Nanobody designs against a VRR-NUC domain-containing protein

The target is a VRR-NUC domain-containing protein, with this sequence: MEPLLYKKLLRACPKPKFHWQRHEDKLASGIADCSYASQKVCGWVELKTYDSWPRKAEDPMNFSDLQPEQRNWLVARGRACGRVYLLLQVKDDWLLLHWTSVRLLGSLTKRQLFIHARLSGKGPIDKVMADVLVEEA

The starting nanobody, numbered sequentially rather than by an antibody scheme: QVQLQESGGGLVQAGGSLRLSCAASAASISNYNVGWYRQAPGKERAAAAAADIDGYTVAADSVKGRFTISRDNAKNTVYLQMNSLKPEDTAVYYCAARRVGYVGRMYWGQGTQVTVSS

Backbone model:
Amino acid sequence: MEPLLYKKLLRACPKPKFHWQRHEDKLASGIADCSYASQKVCGWVELKTYDSWPRKAEDPMNFSDLQPEQRNWLVARGRACGRVYLLLQVKDDWLLLHWTSVRLLGSLTKRQLFIHARLSGKGPIDKVMADVLVEEA
Amino acid sequence: QVQLQESGGGLVQAGGSLRLSCAASAASISNYNVGWYRQAPGKERAAAAAADIDGYTVAADSVKGRFTISRDNAKNTVYLQMNSLKPEDTAVYYCAARRVGYVGRMYWGQGTQVTVSS
């Protein structure tokens, strides 16, 4: 669970324009951490936080706590509805990754992750996130 | 805001080649990561090739060795050289750019159709 990252996301995409639901009690395997509705569209966001990037730039980022069930769920939901993302925070960096990148996670370096990102930044999540999450996928 | 316009699409026989161009305006691409995405009928739009501001490139496994992204910052233009084309490469190809350094969102062109006949 990434409670601080969730709060950052909600600050960027606040109520009442966004309706957020957290999925903390996960009896169903692989469901994303949260879902949203805004401007008559719906979507899903998986949250992942890590303390550091790999020491060597050529080393892929390891997503050891992104389970196969979570990967499968994100891809299946994304194929069905399109608005499925993984929000990654590493130290002060944050990256919004589209579900079409999920099967690549674990084989991508920091540099490659930033190339694949739909949105990224440092520190607070920029309010432009609210626009990105409701745009056509 | 950068504006992107693709050209160079068309009909080509399998095994052939095409070169796509993406003219950028309203901003210099020198501070942008750039890419080519494609959307086949009934499929999602997915990355084919991309390059960062320093010229480091990535390509999808399905196009590695066949597609090469390049850019010419002086001409404010991004290219996709597509060789050894297959019918599976039939798609609308979109140019994309995202500014680096600060918060950057993705900007998209209108798309250009590539049709590879058998």

The structures and binding effects described here may be plausible, but all are predictions, not measurements.

Each candidate is compared with the template, the best design up to that point, which at first is the starting nanobody. The first candidate makes three replacements: S to T at position 28 in CDR1, V to T at position 58 in CDR2, and R to K at position 98 in CDR3. S28 has no lasting contact with the target, while V58 rests against the target's Q112 and I115. R98 hydrogen-bonds to the target's S120 and to the backbone of F114 and A117. The candidate scores far below the template and is dropped. It has no reliably modelled pose, and the loss cannot be assigned to any one replacement.

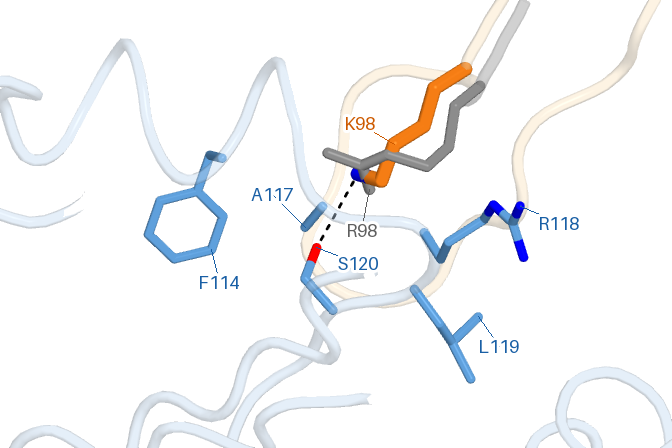
R to K at position 98 near the target's F114, A117 and S120, with the old side chain in gray, the new one in orange and target residues in blue. Each close-up shows one of several predicted models, with close polar atoms joined by dashes; a bond that most other predictions lack is treated as absent in the text.

The next replacement is D to E at position 52 in CDR2. The aspartate forms a salt bridge with the target's R111 and lies against I115. Predicted affinity falls sharply, and the template stays. No dependable complex emerges. Since glutamate keeps the charge, the likely problem is its extra methylene, which may carry the carboxylate past the point where it best meets R111.

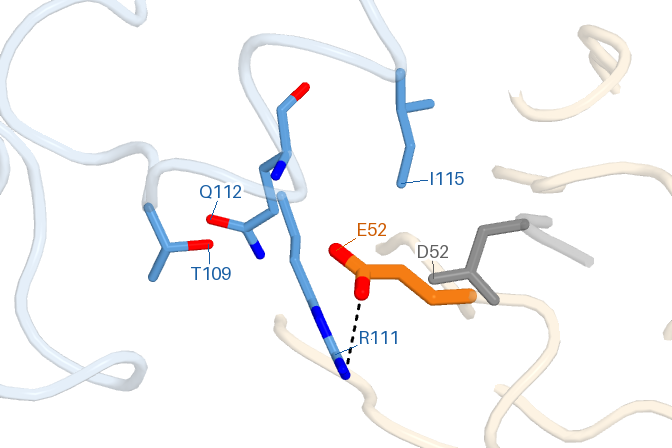
D to E at position 52, with the target's R111, Q112 and I115.

In CDR3, a candidate changes V to R at position 103, where the valine touches D126 in a target loop. This ranks much lower and is set aside, with the nanobody's placement left uncertain. An arginine could in principle pair with D126, but the position may suit a compact side chain better than a long, charged one.

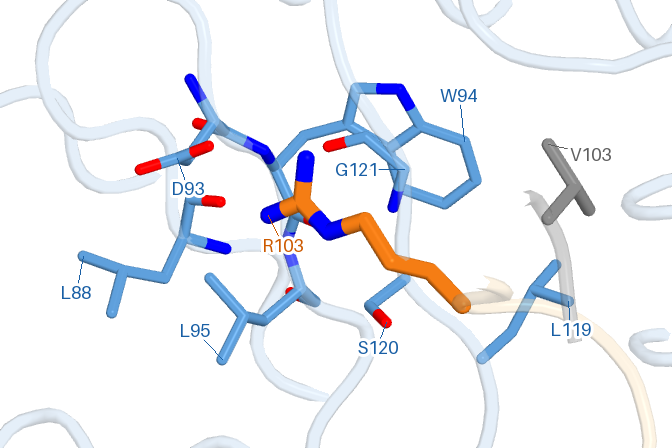
V to R at position 103, overlaid on the template's pose near the target's W94, L119 and S120.

Another changes V to N at position 58, replacing the valine that meets Q112 and I115 on a target helix. The modelled interaction gets much weaker, so valine is kept. There is no trustworthy pose to inspect, but a polar amide is probably a poor partner for the hydrocarbon side chain of I115.

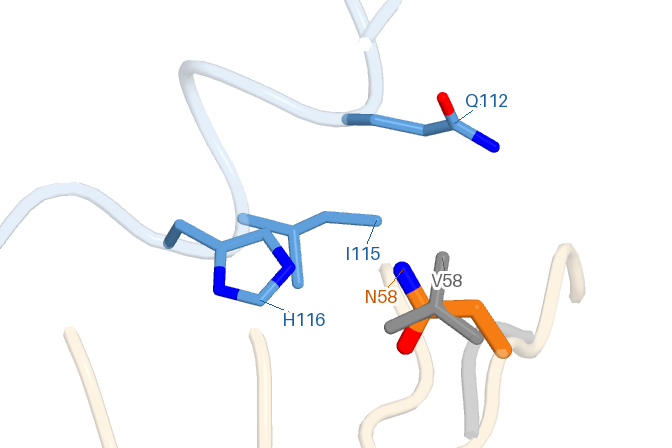
V to N at position 58, overlaid on the template's pose beside the target's Q112, I115 and H116.

V to L at position 58 puts a larger hydrophobic residue in place of the same valine, beside the target's Q112 and I115. It is predicted to diminish binding greatly and is not adopted. Again the pose is unresolved. Hydrophobicity alone is evidently insufficient, and valine's size and branching may matter, either for the fit to the helix or for the nanobody's own local structure.

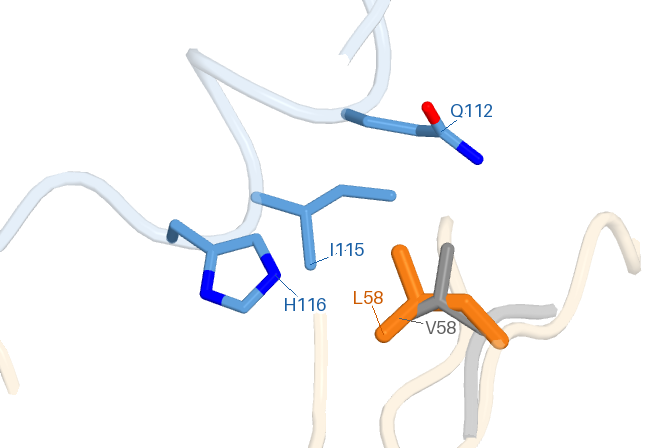
V to L at position 58, with the target's Q112, I115 and H116.

Three CDR2 replacements come together next: D to F at position 54, Y to F at position 56, and V to P at position 58. D54 forms a salt bridge with the target's R111. Y56 lies across R111, Q112 and I115 and hydrogen-bonds to Q112, and V58 touches Q112 and I115. The combination scores far below the template, yields no credible pose and is discarded. It removes a charge and a hydroxyl and constrains the backbone with proline, and these effects cannot be separated.

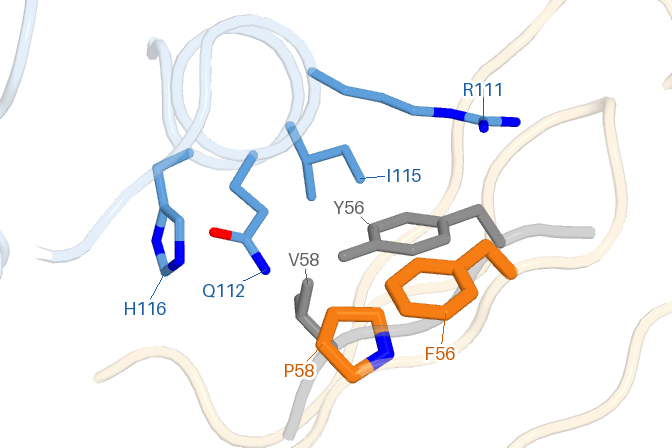
Y to F at position 56 and V to P at position 58, overlaid on the template's pose near the target's R111, Q112 and I115.

The next candidate changes R to Y at position 98. The arginine hydrogen-bonds to the target's F114 and A117 backbone and to S120, where a helix gives way to a strand. Predicted affinity falls steeply, and arginine remains. No reliable arrangement is found. A rigid, neutral ring probably cannot stand in for a flexible, positively charged side chain that donates hydrogen bonds to backbone carbonyls.

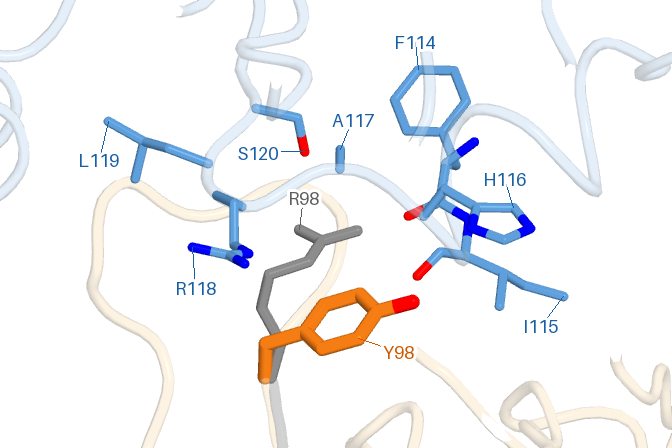
R to Y at position 98, overlaid on the template's pose near the target's F114, A117 and S120.

Y to R at position 102 replaces a CDR3 tyrosine that only grazes the target's S120. The candidate ranks higher and becomes the template. R102 has no persistent target contact, but the binder's R98 now leans against the target's R118, and V103 reaches W94. The benefit may come indirectly from the way the loop settles, since no contact of the new side chain explains it.

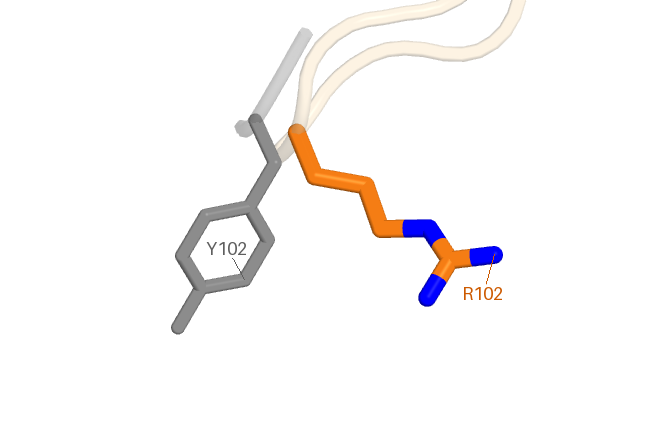
Y to R at position 102, with no target residue close enough to be drawn.

With R102 in place, a candidate changes Y to T at position 56. The tyrosine covers the target's R111, Q112 and I115 and hydrogen-bonds to Q112. The modelled interaction gets far weaker, and the replacement is rejected. The pose is uncertain, but threonine, despite having a hydroxyl, is probably too small to cover the helix as an aromatic ring does.

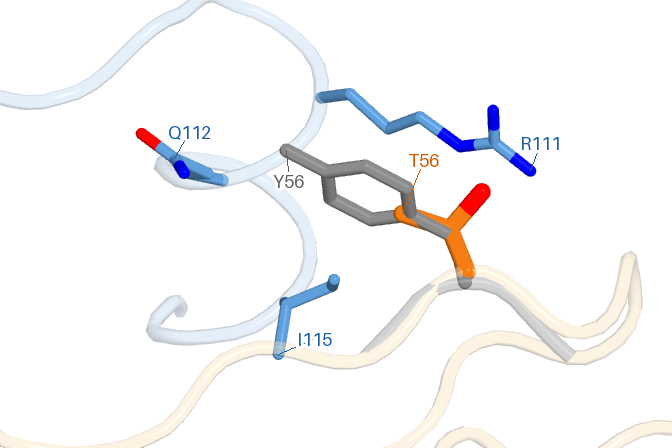
Y to T at position 56, overlaid on the template's pose beside the target's R111, Q112 and I115.

G to Q at position 104 adds a side chain in CDR3 where glycine makes only glancing contact with the target's R118 and L119. It scores far below the template and goes no further. No convincing complex is modelled. The loop passes close to the target strand here, and there may be too little room for glutamine.

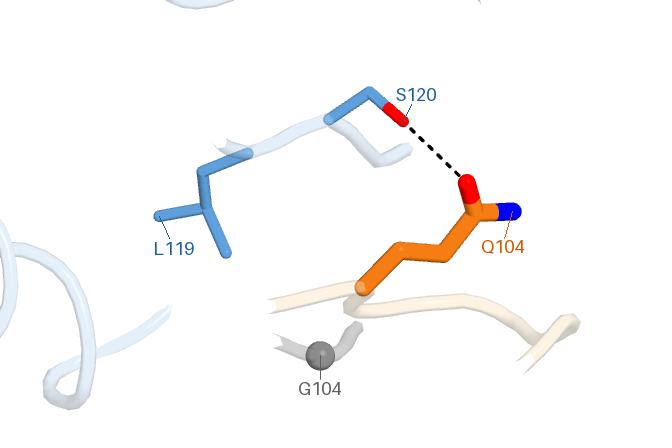
G to Q at position 104, with the target's L119 and S120.

G to S at position 104 replaces the same glycine at the edge of the target's R118 and L119. This is predicted to boost binding, and S104 joins R102 in the template. The serine still only brushes those residues, while the neighboring R105 gains a salt bridge with the target's D131. A small side chain may steady the loop without crowding the strand, as glutamine might.

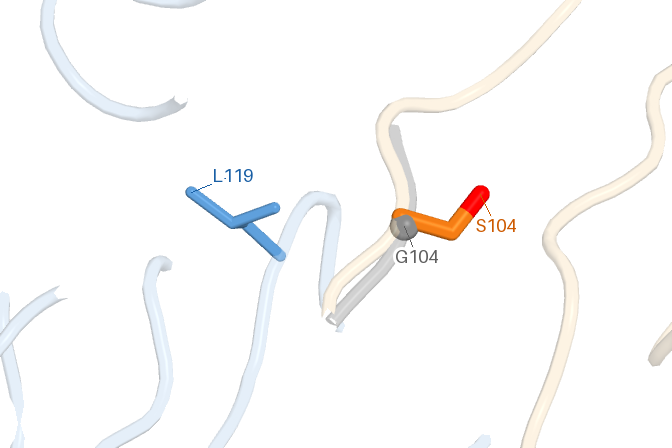
G to S at position 104, with the target's L119.

R to K at position 98 now appears alone. In the current template, the arginine hydrogen-bonds to the target's S120 and to the F114 and A117 backbone, and rests against A117 and R118. Predicted affinity falls, so the template is unchanged. Lysine bonds to the backbone of F114, I115 and A117, and the binder's D54 regains its salt bridge with R111, which had lapsed in this template. However, the S120 bond and the packing against A117 and R118 are gone. In this setting, the shorter lysine seems to serve the helix end at the expense of the strand.

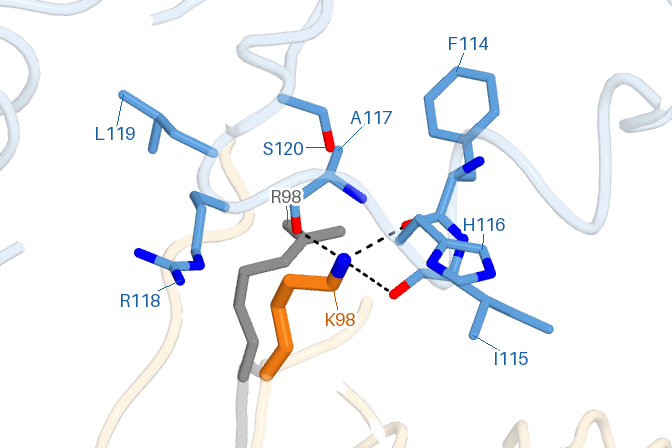
R to K at position 98, with the target's residues F114 through S120.

The next candidate combines N to S at position 33 in CDR1, Y to W at position 56, and R to K at position 98. N33 lightly touches the target's F114 and I115. Y56 covers R111, Q112 and I115 and bonds to Q112. R98 bonds to S120 and the F114 and A117 backbone, and lies against A117 and R118. The candidate scores above the template, and all three replacements are carried forward.

S33 just brushes I115, and W56 covers the same residues as tyrosine without the hydrogen bond. K98 keeps the arginine's hydrogen-bond partners, including S120, and the packing against A117, though not against R118. Elsewhere, the binder's Y37 gains a hydrogen bond to H116, D54 pairs with R111, and R102 bonds backbone to backbone with K122. V58 loses touch with Q112 and I115, as V103 does with W94. Because lysine alone ranks lower on the same template, the gain probably comes from S33, W56 or an interplay among the three.

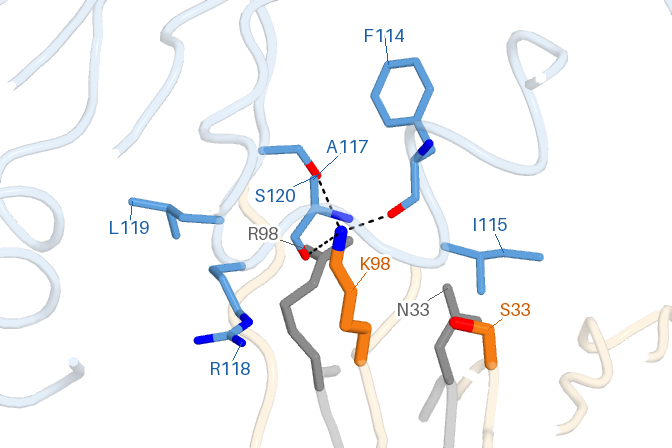
R to K at position 98 and N to S at position 33, with the target's F114, I115, A117 and S120.

On this template, a candidate changes M to Y at position 106 in CDR3. The methionine lies against the target's H116 and R118, and its backbone hydrogen-bonds to that of R118. The result ranks far lower, and methionine stays. Tyrosine keeps the backbone bond, bonds to the I115 backbone and touches A117, but gives up the packing against H116 and R118. The binder also loses the Y37 bond to H116, the D52 contact with I115 and the K98 packing against A117. The stiff ring likely disturbs a region that flexible methionine fits.

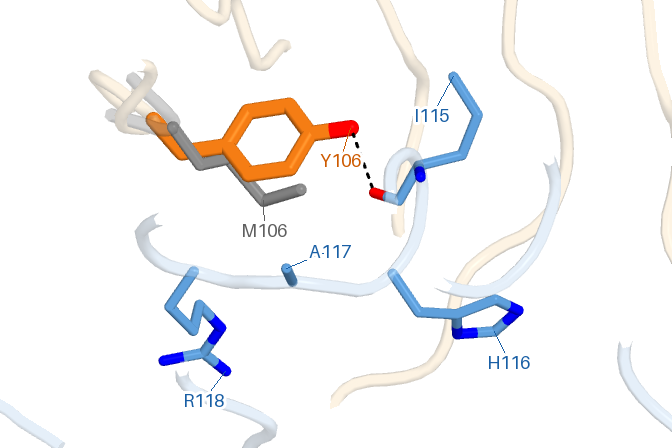
M to Y at position 106, with the target's I115, H116, A117 and R118.

R to T at position 105 replaces a CDR3 arginine that now runs along the target's L119 and V132 and forms salt bridges with E135 and E136. The modelled interaction gets much weaker, and the replacement is dropped. No pose can be trusted, but threonine has neither the reach nor the charge to engage those glutamates, which plausibly accounts for the loss.

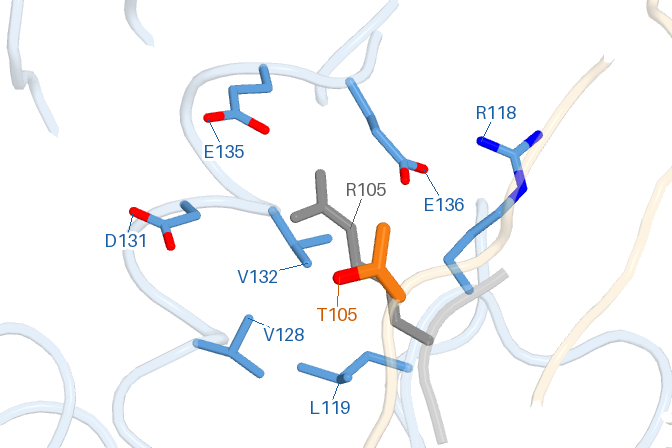
R to T at position 105, overlaid on the template's pose near the target's L119, V132, E135 and E136.

V to F at position 103 replaces the valine that sits against the target's D126. It is predicted to diminish binding, and valine is retained. Phenylalanine touches L119 and V128 as well as D126, so the added contact does not explain the result. Together with the arginine candidate, this suggests that larger side chains strain the loop's fit here.

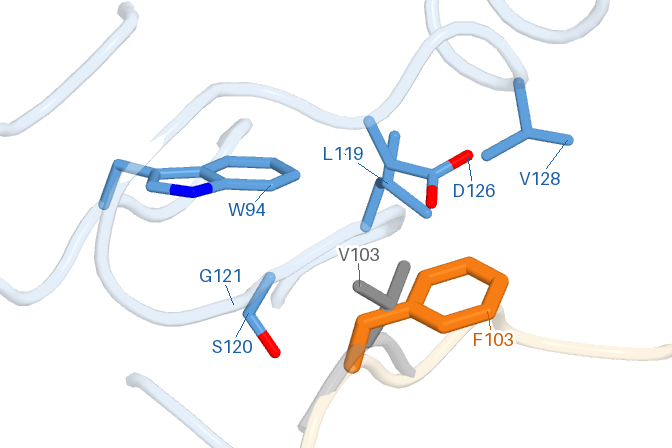
V to F at position 103, with the target's L119, D126 and V128.

Another candidate combines D to Q at position 54, R to S at position 102, and S to H at position 104. D54 forms a salt bridge with the target's R111, while R102 and S104 bond backbone to backbone with K122 and S120, respectively. Predicted affinity falls a long way, and none of these replacements is kept. The pose is unreliable. Crowding by histidine would echo the glutamine result at position 104, but either lost charge could also be responsible.

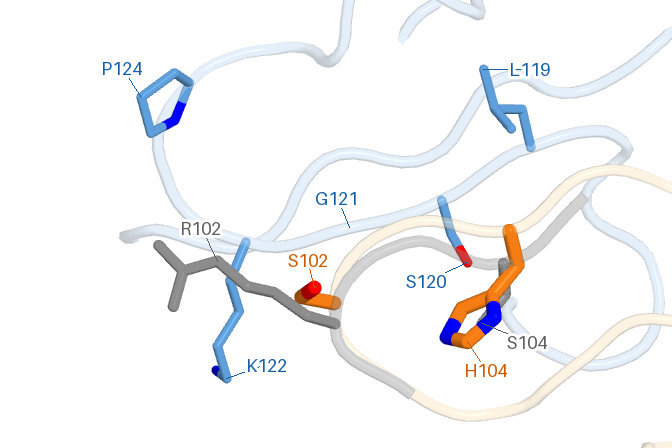
S to H at position 104 and R to S at position 102, with the target's L119, S120, G121 and K122.

The best design overall carries S33, W56, K98, R102 and S104. It scores far above the starting nanobody and has a confidently predicted interface.

Its sequence is: QVQLQESGGGLVQAGGSLRLSCAASAASISNYSVGWYRQAPGKERAAAAAADIDGWTVAADSVKGRFTISRDNAKNTVYLQMNSLKPEDTAVYYCAAKRVGRVSRMYWGQGTQVTVSS

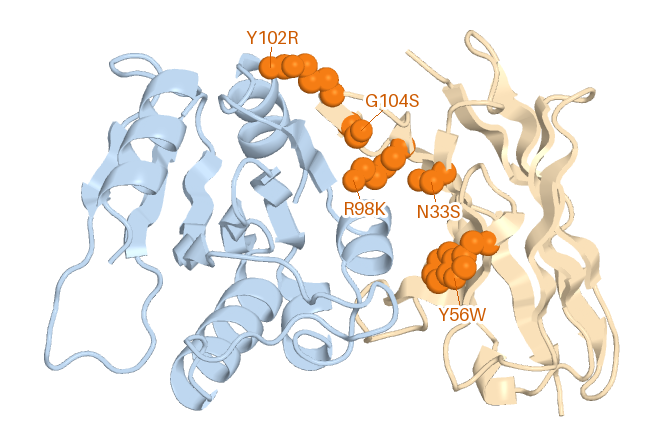
The final complex, with the target in pale blue, the binder in pale orange and side chains that differ from the start as orange spheres.

Against the target helix bearing R111, Q112 and I115, the predictions favor aspartates at binder positions 52 and 54 to meet R111, and a large aromatic at 56. Only position 52 has its aspartate tested alone. Valine remains preferred at 58, although its contacts fade in the final model. Position 98 suits a long, positive hydrogen-bond donor facing the F114 and A117 backbone and S120, with lysine favored only in the company of S33 and W56.

Along the target strand from R118 to K122, the predictions favor backbone pairing through binder positions 102, 104 and 106. The preferred side chains are arginine at 102, a compact valine at 103, a small serine at 104 and a flexible methionine at 106. Arginine at 105 supplies the reach and charge for the target's E135 and E136. Framework contacts, untested by replacement, complete the modelled interface: Y37 with the target's H116, E44 with R79, W99 and T100, and W108 with R118.

The predictions argue against lengthening the acid at 52, shrinking the aromatic at 56, swapping the valine at 58, placing tyrosine at 98 or 106, adding much bulk at 103 or 104, and trading the arginine at 105 for a short, neutral residue.